The target is an enzyme from Actinomycetota, the N-acetyltransferase that modifies ribosomal protein bS18. The binding site is a mostly helical patch, rich in tryptophan, with charged residues nearby.

Target sequence: MMAQQVRPMRWWDIESVMAIEEPIFGATAWSAGQFWGELARANRVYVVIDDDEGVAAYAGVLIRPPTGDIQTIAVAPRARRRGMAAAMLDHLLAMAESAGCREVLLEVRADSDDAIALYQSHGFEVIARRSGYYGPGLDALIMRHGGSSREK

The starting design is a 66-residue minibinder: QSLGLLKGGNDEEIARMLEDMVDIARKEGRTEDAKLYLRDLIEYYKDHDPRKYRIAKALLAYLEAQ

Backbone model:
Amino acid sequence: MMAQQVRPMRWWDIESVMAIEEPIFGATAWSAGQFWGELARANRVYVVIDDDEGVAAYAGVLIRPPTGDIQTIAVAPRARRRGMAAAMLDHLLAMAESAGCREVLLEVRADSDDAIALYQSHGFEVIARRSGYYGPGLDALIMRHGGSSREK
Amino acid sequence: QSLGLLKGGNDEEIARMLEDMVDIARKEGRTEDAKLYLRDLIEYYKDHDPRKYRIAKALLAYLEAQ
């Protein structure tokens, strides 16, 4: 299992991150400067996973207890179906919980069936829909993971 | 004057420390210190790591443009 170690994103990873980001997100892709700016802020956790070809996946969370917000998550096409997104989600959820978050939220395009299925399989549930969030006819789903352990 | 910290057999260890110090300085708002650390790293990377050489120069340019 050593090939899927989640590690902190570092400032020298950004070139490799951009090589994944731009093809996947196109016009909505972040810039290198935006990623470097995220790394300069204390209330974020950004991670990567490497494979034999270098950075293969990345994700980040904004931590503002009691709530965390997944900011981005991506897996290079060559590295998909190897559990990398799940591993990063597990790691970020644990970091948010350790920092005092009782829930973690994300926003996802309502037409992104594969992403929604991934999040649902990992314990996220849809709690709201925002009409036109990404533009006319382009809705977002708000999804939530968490809540307290069962308590009596 | 050259920062003699990168002379001798400890150059790699010092470079690893400077890599961390870039992050620390930036999170503390000490941007001018981060630029100084990057300039030292660029001198090290020139002969040791062409990929990090390129990336360090890009980050330095980004910080200088702010």

The site comprises the target's Trp11, Trp12, Glu15, Gly33, Trp36, Leu39 and Ala40 in helices, and Arg10 and Arg41 in loops. Three binder helices face it.

Every structure and outcome here is a computer prediction, not a laboratory measurement. Each trial makes its swaps in the running best binder and is compared with it, and swaps are kept only where stated.

## Trial 1: Positions 38 and 58

Binder Leu38, in helix 2, rests on target Trp11, and Ala58, in helix 3, grazes target Trp36. How would binding shift with L38F and A58E?

Result: It would likely weaken. Phe38 reaches both tryptophans, but binder Glu19, Val22 and Leu41 lose their hold on Trp11, and Glu58 lies near target Glu15. Crowding by the ring or repulsion between the acids could be responsible.

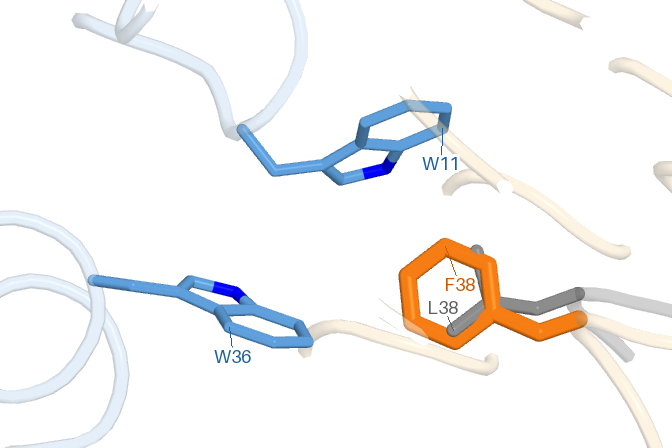
L38F is shown beside target Trp11 and Trp36, with the old side chain gray, the new one orange and the target blue. In every panel, a dashed line is a polar contact in that particular model; the discussion ignores those that don't recur across predictions.

## Trial 2: Positions 26, 27 and 52

In helix 1, binder Arg26 hydrogen-bonds to the backbone of target Trp36 and, like Lys27, touches target Ala40. Lys52, in helix 3, lies against target Trp12. Is binding preserved with R26W, K27V and K52F?

Result: No, predicted binding is reduced. The new side chains keep those neighbors, but the hydrogen bond goes, and binder Tyr45 leaves target Trp11. The added rings may disturb the fit, though no swap is isolated.

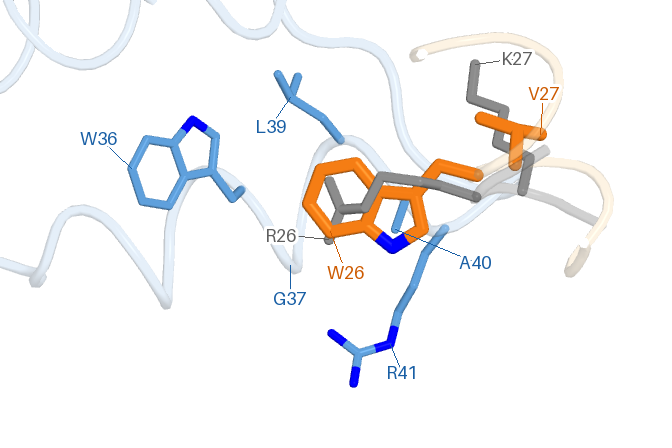
R26W and K27V are shown near target Trp36, Leu39 and Ala40.

## Trial 3: Position 51

Binder Arg51, in helix 3, hydrogen-bonds to the backbone of target Trp12. Does R51Q make the binder less sticky?

Result: Yes, it is predicted to be far less sticky, with no reliable placement on the target. Shorter, uncharged glutamine may be unable to replace a bond that this design relies on.

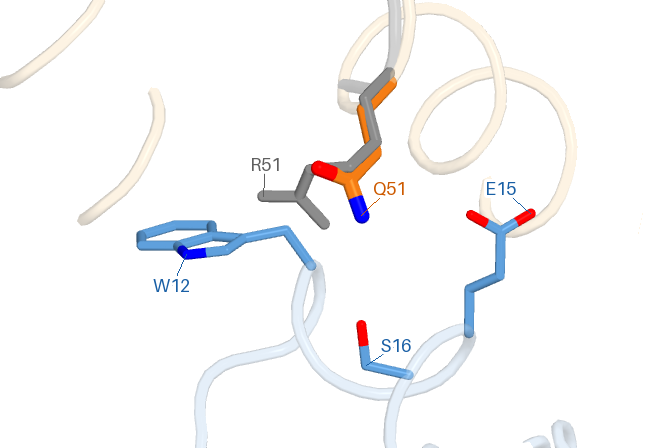
R51Q is shown near target Trp12, Glu15 and Ser16.

## Trial 4: Positions 52 and 55

Binder Lys52 touches target Trp12, while Ile55, also in helix 3, nestles among target Trp11, Trp12 and Glu15. How would K52F and I55Y shift binding?

Result: It would likely weaken sharply, and the binder's position becomes uncertain. Two new rings may be too bulky beside the tryptophans.

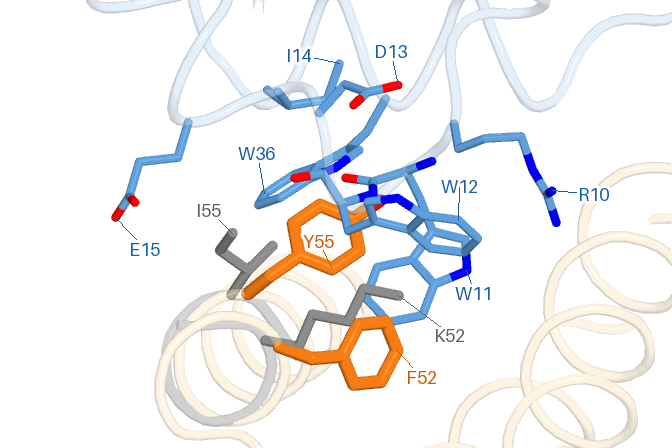
I55Y and K52F are overlaid on the earlier design's pose, near target Trp11, Trp12 and Glu15.

## Trial 5: Positions 22 and 55

Binder Val22, in helix 1, and Ile55 both touch target Trp11. Does binding hold up with V22M and I55Y?

Result: No, it is expected to fall steeply. Both new residues keep the old contacts, but binder Glu19 loses its backbone hydrogen bond to Trp11, and Leu41 loses touch with that residue. Larger side chains may push the tryptophan from its seat.

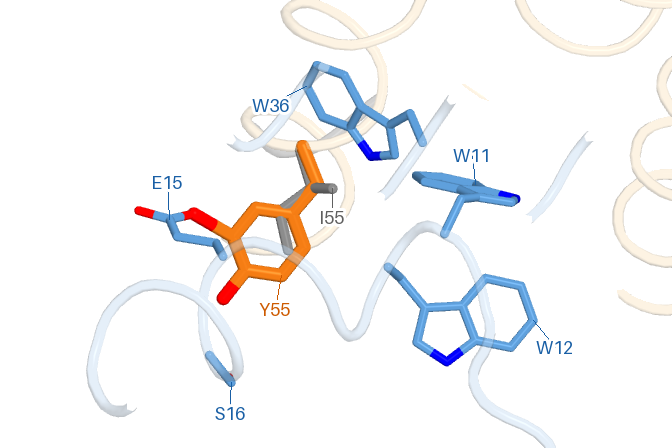
I55Y is shown among target Trp11, Trp12 and Glu15.

## Trial 6: Positions 26 and 55

Binder Arg26 meets target Ala40 and the Trp36 backbone, and Ile55 meets target Trp11, Trp12 and Glu15. Is the binder less sticky with R26M and I55V?

Result: No, it is predicted to be stickier, and both swaps enter the running best. Met26 gives up the hydrogen bond but lies against Trp36 and Ala40, Val55 keeps isoleucine's partners, and binder Lys27 gains a hydrogen bond to the backbone of target Leu39. Flexible methionine may suit this nonpolar patch, or smaller valine may ease crowding.

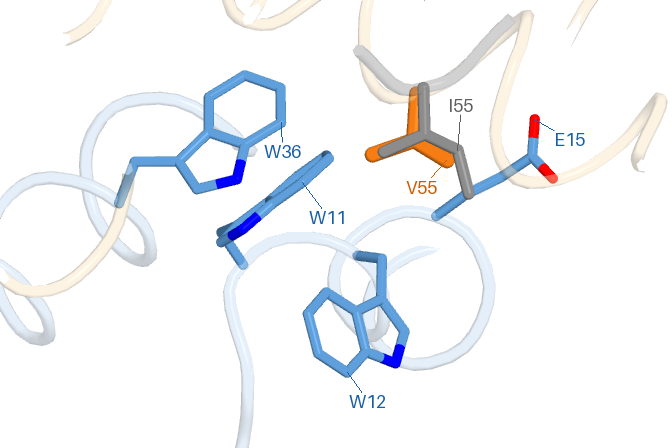
I55V is shown with target Trp11, Trp12, Glu15 and Trp36.

## Trial 7: Position 6

Binder Leu6 sits in a loop and has no lasting contact with the target. What would L6F do to binding?

Result: It would probably strengthen it, and the swap joins the running best. Phe6 makes no lasting contact either, so the interface does not explain the gain.

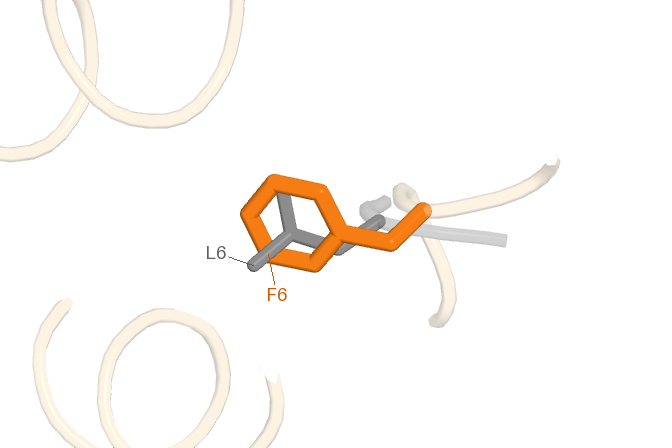
L6F is shown with no target residue close enough to draw.

## Trial 8: Positions 23 and 27

In helix 1, binder Asp23 forms a salt bridge with target Arg10. Lys27 bonds to the backbone of target Leu39 and touches Ala40. Is binding preserved with D23F and K27E?

Result: No, predicted binding drops greatly, and no dependable pose emerges. Phenylalanine cannot form the salt bridge, and glutamate cannot donate lysine's hydrogen bond, so either loss could matter.

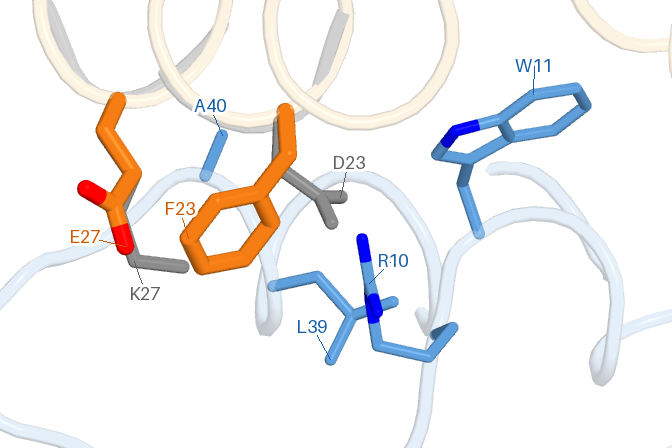
D23F and K27E are overlaid on the earlier design's pose, near target Arg10, Leu39 and Ala40.

## Trial 9: Positions 51, 58 and 59

Along helix 3, binder Arg51 now only brushes target Glu15 and Ser16, Ala58 grazes target Trp36, and Leu59 touches target Trp11 and Trp36. Do R51Q, A58M and L59Y make the binder less sticky?

Result: No, it is modelled as stickier, and all three swaps enter the running best. Met58 settles on Trp36 and Tyr59 spans both tryptophans, while Gln51 just skims Glu15 and binder Lys27 loses its hydrogen bond. Fuller coverage of Trp36 may explain the gain. R51Q, so costly in trial 3, may be tolerated because the arginine's hydrogen bond is already gone.

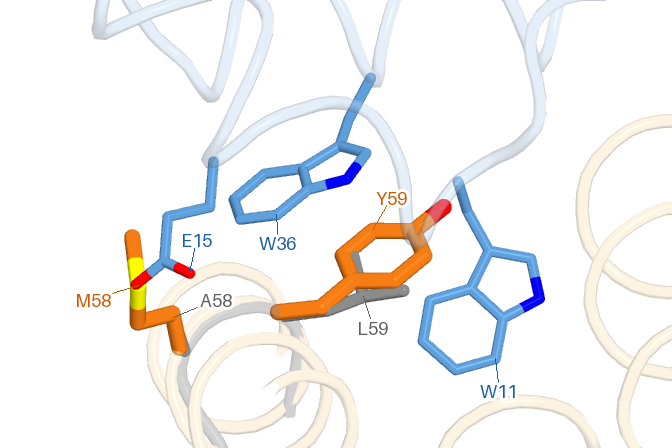
L59Y and A58M are shown near target Trp11, Glu15 and Trp36.

## Trial 10: Positions 23, 45 and 59

Binder Asp23 pairs with target Arg10, Tyr45 in helix 2 touches target Trp11, and Tyr59 spans target Trp11 and Trp36. How would binding shift with D23W, Y45W and Y59V?

Result: It would likely weaken greatly, leaving the pose unresolved. Losing the salt bridge, adding bulk at 45 and shrinking 59 are all possible causes.

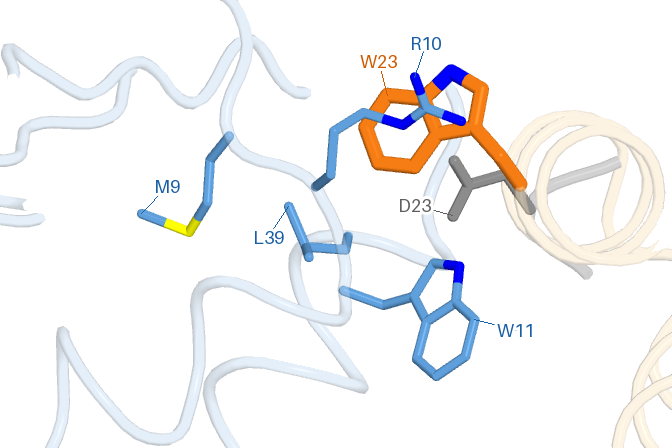
D23W is shown near target Arg10, Trp11 and Leu39.

## Trial 11: Positions 54 and 62

In helix 3, binder Arg54 forms a salt bridge with target Glu15. Tyr62 lies against target Gly33 and Trp36 and hydrogen-bonds to the Gly33 backbone. Does binding survive R54Y and Y62L?

Result: It is predicted to be much reduced, with no trustworthy pose. Tyrosine lacks arginine's charge and leucine lacks tyrosine's hydroxyl, so this helix probably loses polar anchoring.

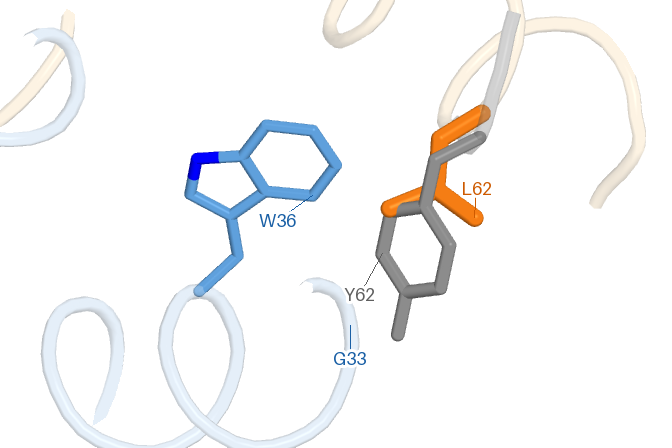
Y62L is shown beside target Gly33 and Trp36.

## Trial 12: Positions 54, 55 and 62

Binder Arg54 pairs with target Glu15, Val55 now touches target Trp12 and Glu15, and Tyr62 holds target Gly33 and Trp36. Is the binder less sticky with R54N, V55Y and Y62S?

Result: Yes, far less by prediction, and it cannot be placed with confidence. Asparagine is uncharged and serine probably too short to stand in for tyrosine. Tyr55 again accompanies a large loss, though it is never tested alone.

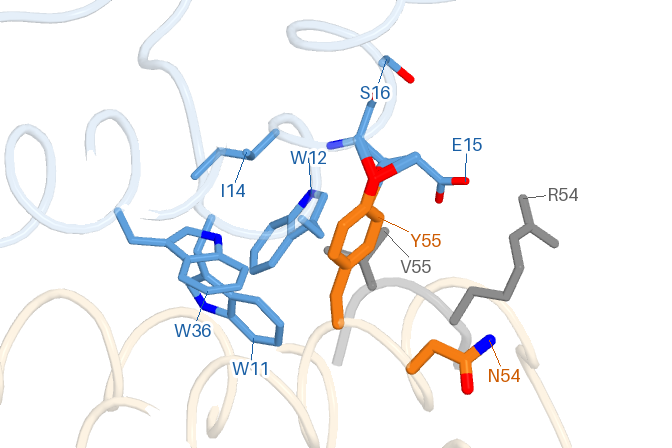
V55Y and R54N are shown near target Trp11, Trp12 and Glu15.

## Trial 13: Position 23

Binder Asp23 makes its salt bridge to target Arg10. How would D23N shift binding?

Result: It would likely weaken. Asn23 only grazes target Trp11 and Leu39, and binder Tyr62 loses its hydrogen bond to target Gly33. Asparagine nearly matches aspartate in shape, which suggests that the charge matters.

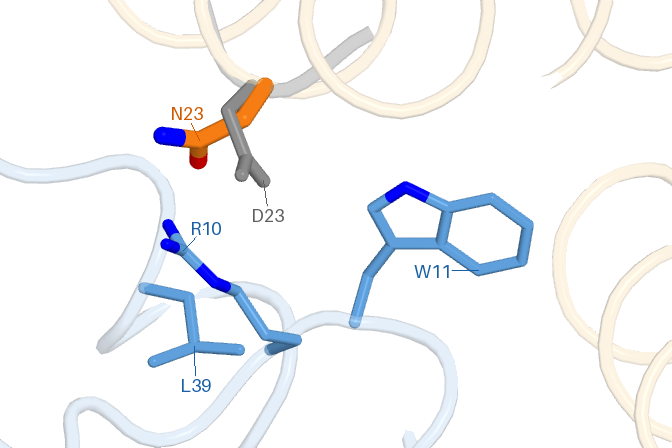
D23N is shown near target Arg10, Trp11 and Leu39.

## Trial 14: Position 59

Binder Tyr59 rests against target Trp11 and Trp36. Is binding preserved with Y59W?

Result: No, computed binding falls sharply, and the docking becomes uncertain. A space that accepts leucine or tyrosine may be too tight for tryptophan's double ring.

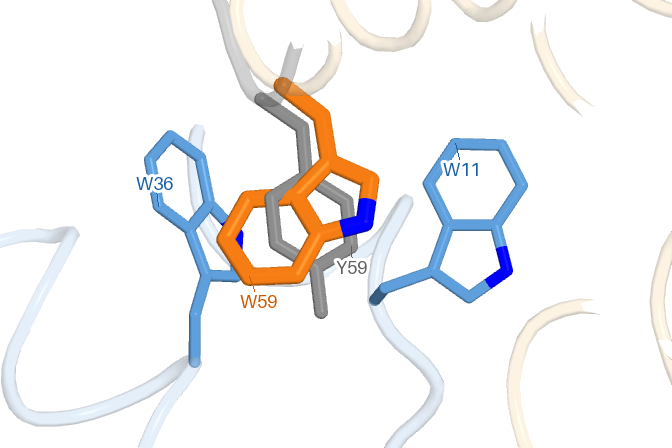
Y59W is shown with target Trp11 and Trp36.

## Trial 15: Positions 56 and 62

Binder Ala56, in helix 3, touches target Trp11, and Tyr62 holds target Gly33 and Trp36. Do A56L and Y62E make the binder less sticky?

Result: Yes, it is expected to be far less sticky, with no convincing pose. Leucine may crowd Trp11, while glutamate replaces a packing ring with a charge ill suited to bonding with a backbone carbonyl.

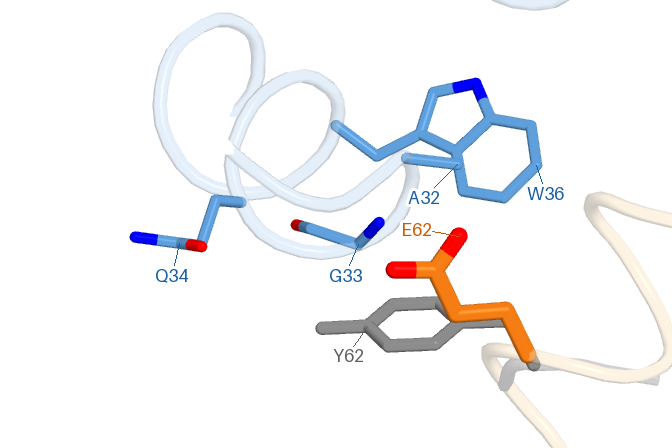
Y62E is overlaid on the earlier design's pose, near target Gly33 and Trp36.

## Trial 16: Positions 19, 27 and 56

Binder Glu19, in helix 1, makes a backbone hydrogen bond to target Trp11 and touches Trp12. Lys27 touches target Ala40, and Ala56 target Trp11. What would E19P, K27I and A56N do to binding?

Result: They would likely weaken it severely, and no clear pose is found. Proline may distort helix 1 and asparagine may crowd Trp11, but the effects cannot be separated.

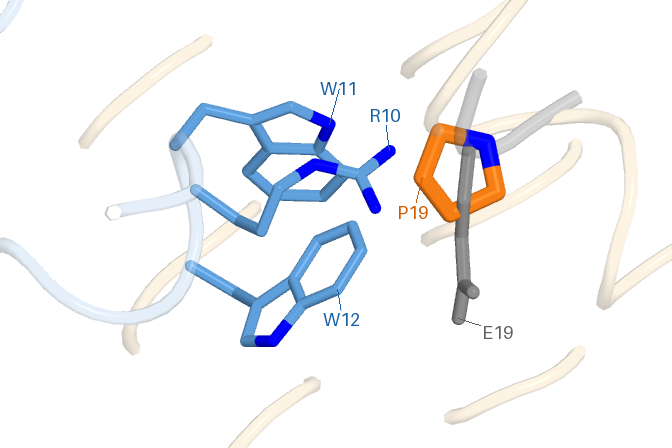
E19P is overlaid on the earlier design's pose, near target Arg10, Trp11 and Trp12.

## Trial 17: Position 56

Binder Ala56 sets its methyl group against target Trp11. Does binding hold up with A56Y?

Result: No, predicted binding is greatly reduced, without a reliable placement. There is probably room for only a small side chain here, which also fits the losses in variants carrying leucine or asparagine.

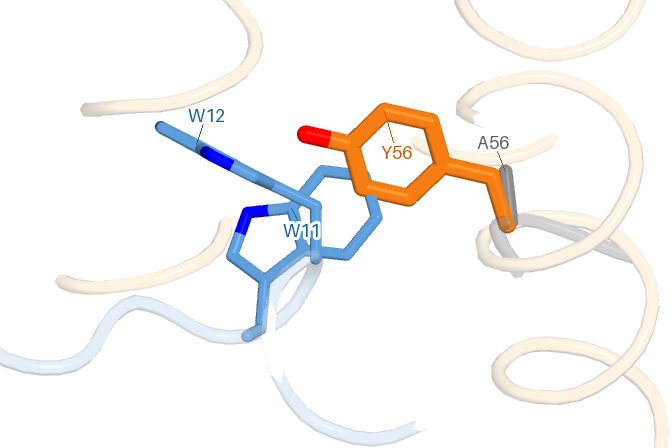
A56Y is overlaid on the earlier design's pose, beside target Trp11 and Trp12.

## What this target wants

The overall best design comes from trial 9 and carries L6F, R26M, R51Q, I55V, A58M and L59Y. It is predicted to bind far better than the start, with a confidently modelled interface.

Final sequence: QSLGLFKGGNDEEIARMLEDMVDIAMKEGRTEDAKLYLRDLIEYYKDHDPQKYRVAKMYLAYLEAQ

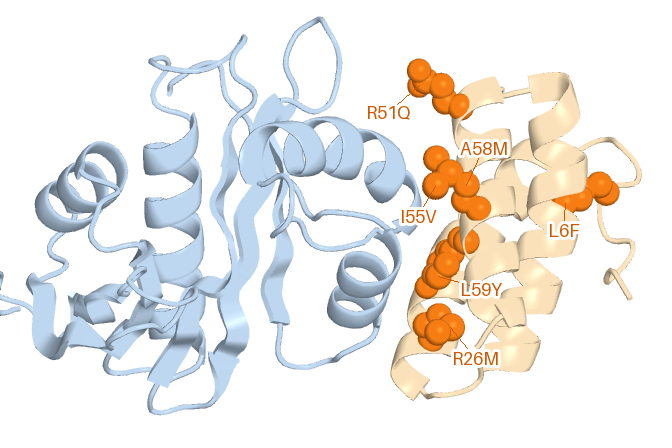
The final complex shows the target in pale blue, the binder in pale orange and the side chains that differ from the start as orange spheres.

The predictions favor a snug, largely nonpolar cradle for target Trp11, built from binder Val22, Leu38, Leu41, Tyr45, a small Ala56 and Tyr59, with Glu19 supplying a backbone hydrogen bond. Binder Glu19, Lys52 and a compact Val55 cover target Trp12. Met58, Tyr59 and Tyr62 cover target Trp36, and Met26 and Lys27 meet target Ala40. The methionines, Val55 and Tyr59 arrive in combinations, so their separate contributions are unknown. Phe6 is favored for reasons the contacts leave open.

Around this core, the predictions favor complementary polar groups: acids at binder positions 20 and 23 for target Arg10, arginine at 54 for target Glu15, and tyrosine at 62 to bond with target Gly33. Of these, only Asp23 is tested alone.

They disfavor neutralizing position 23, tyrosine at 56, tryptophan at 59, and removing Arg51 while it still bonds to target Trp12. Less directly, they argue against tyrosine at 55, an acid at 58 near target Glu15, and extra bulk that crowds target Trp11.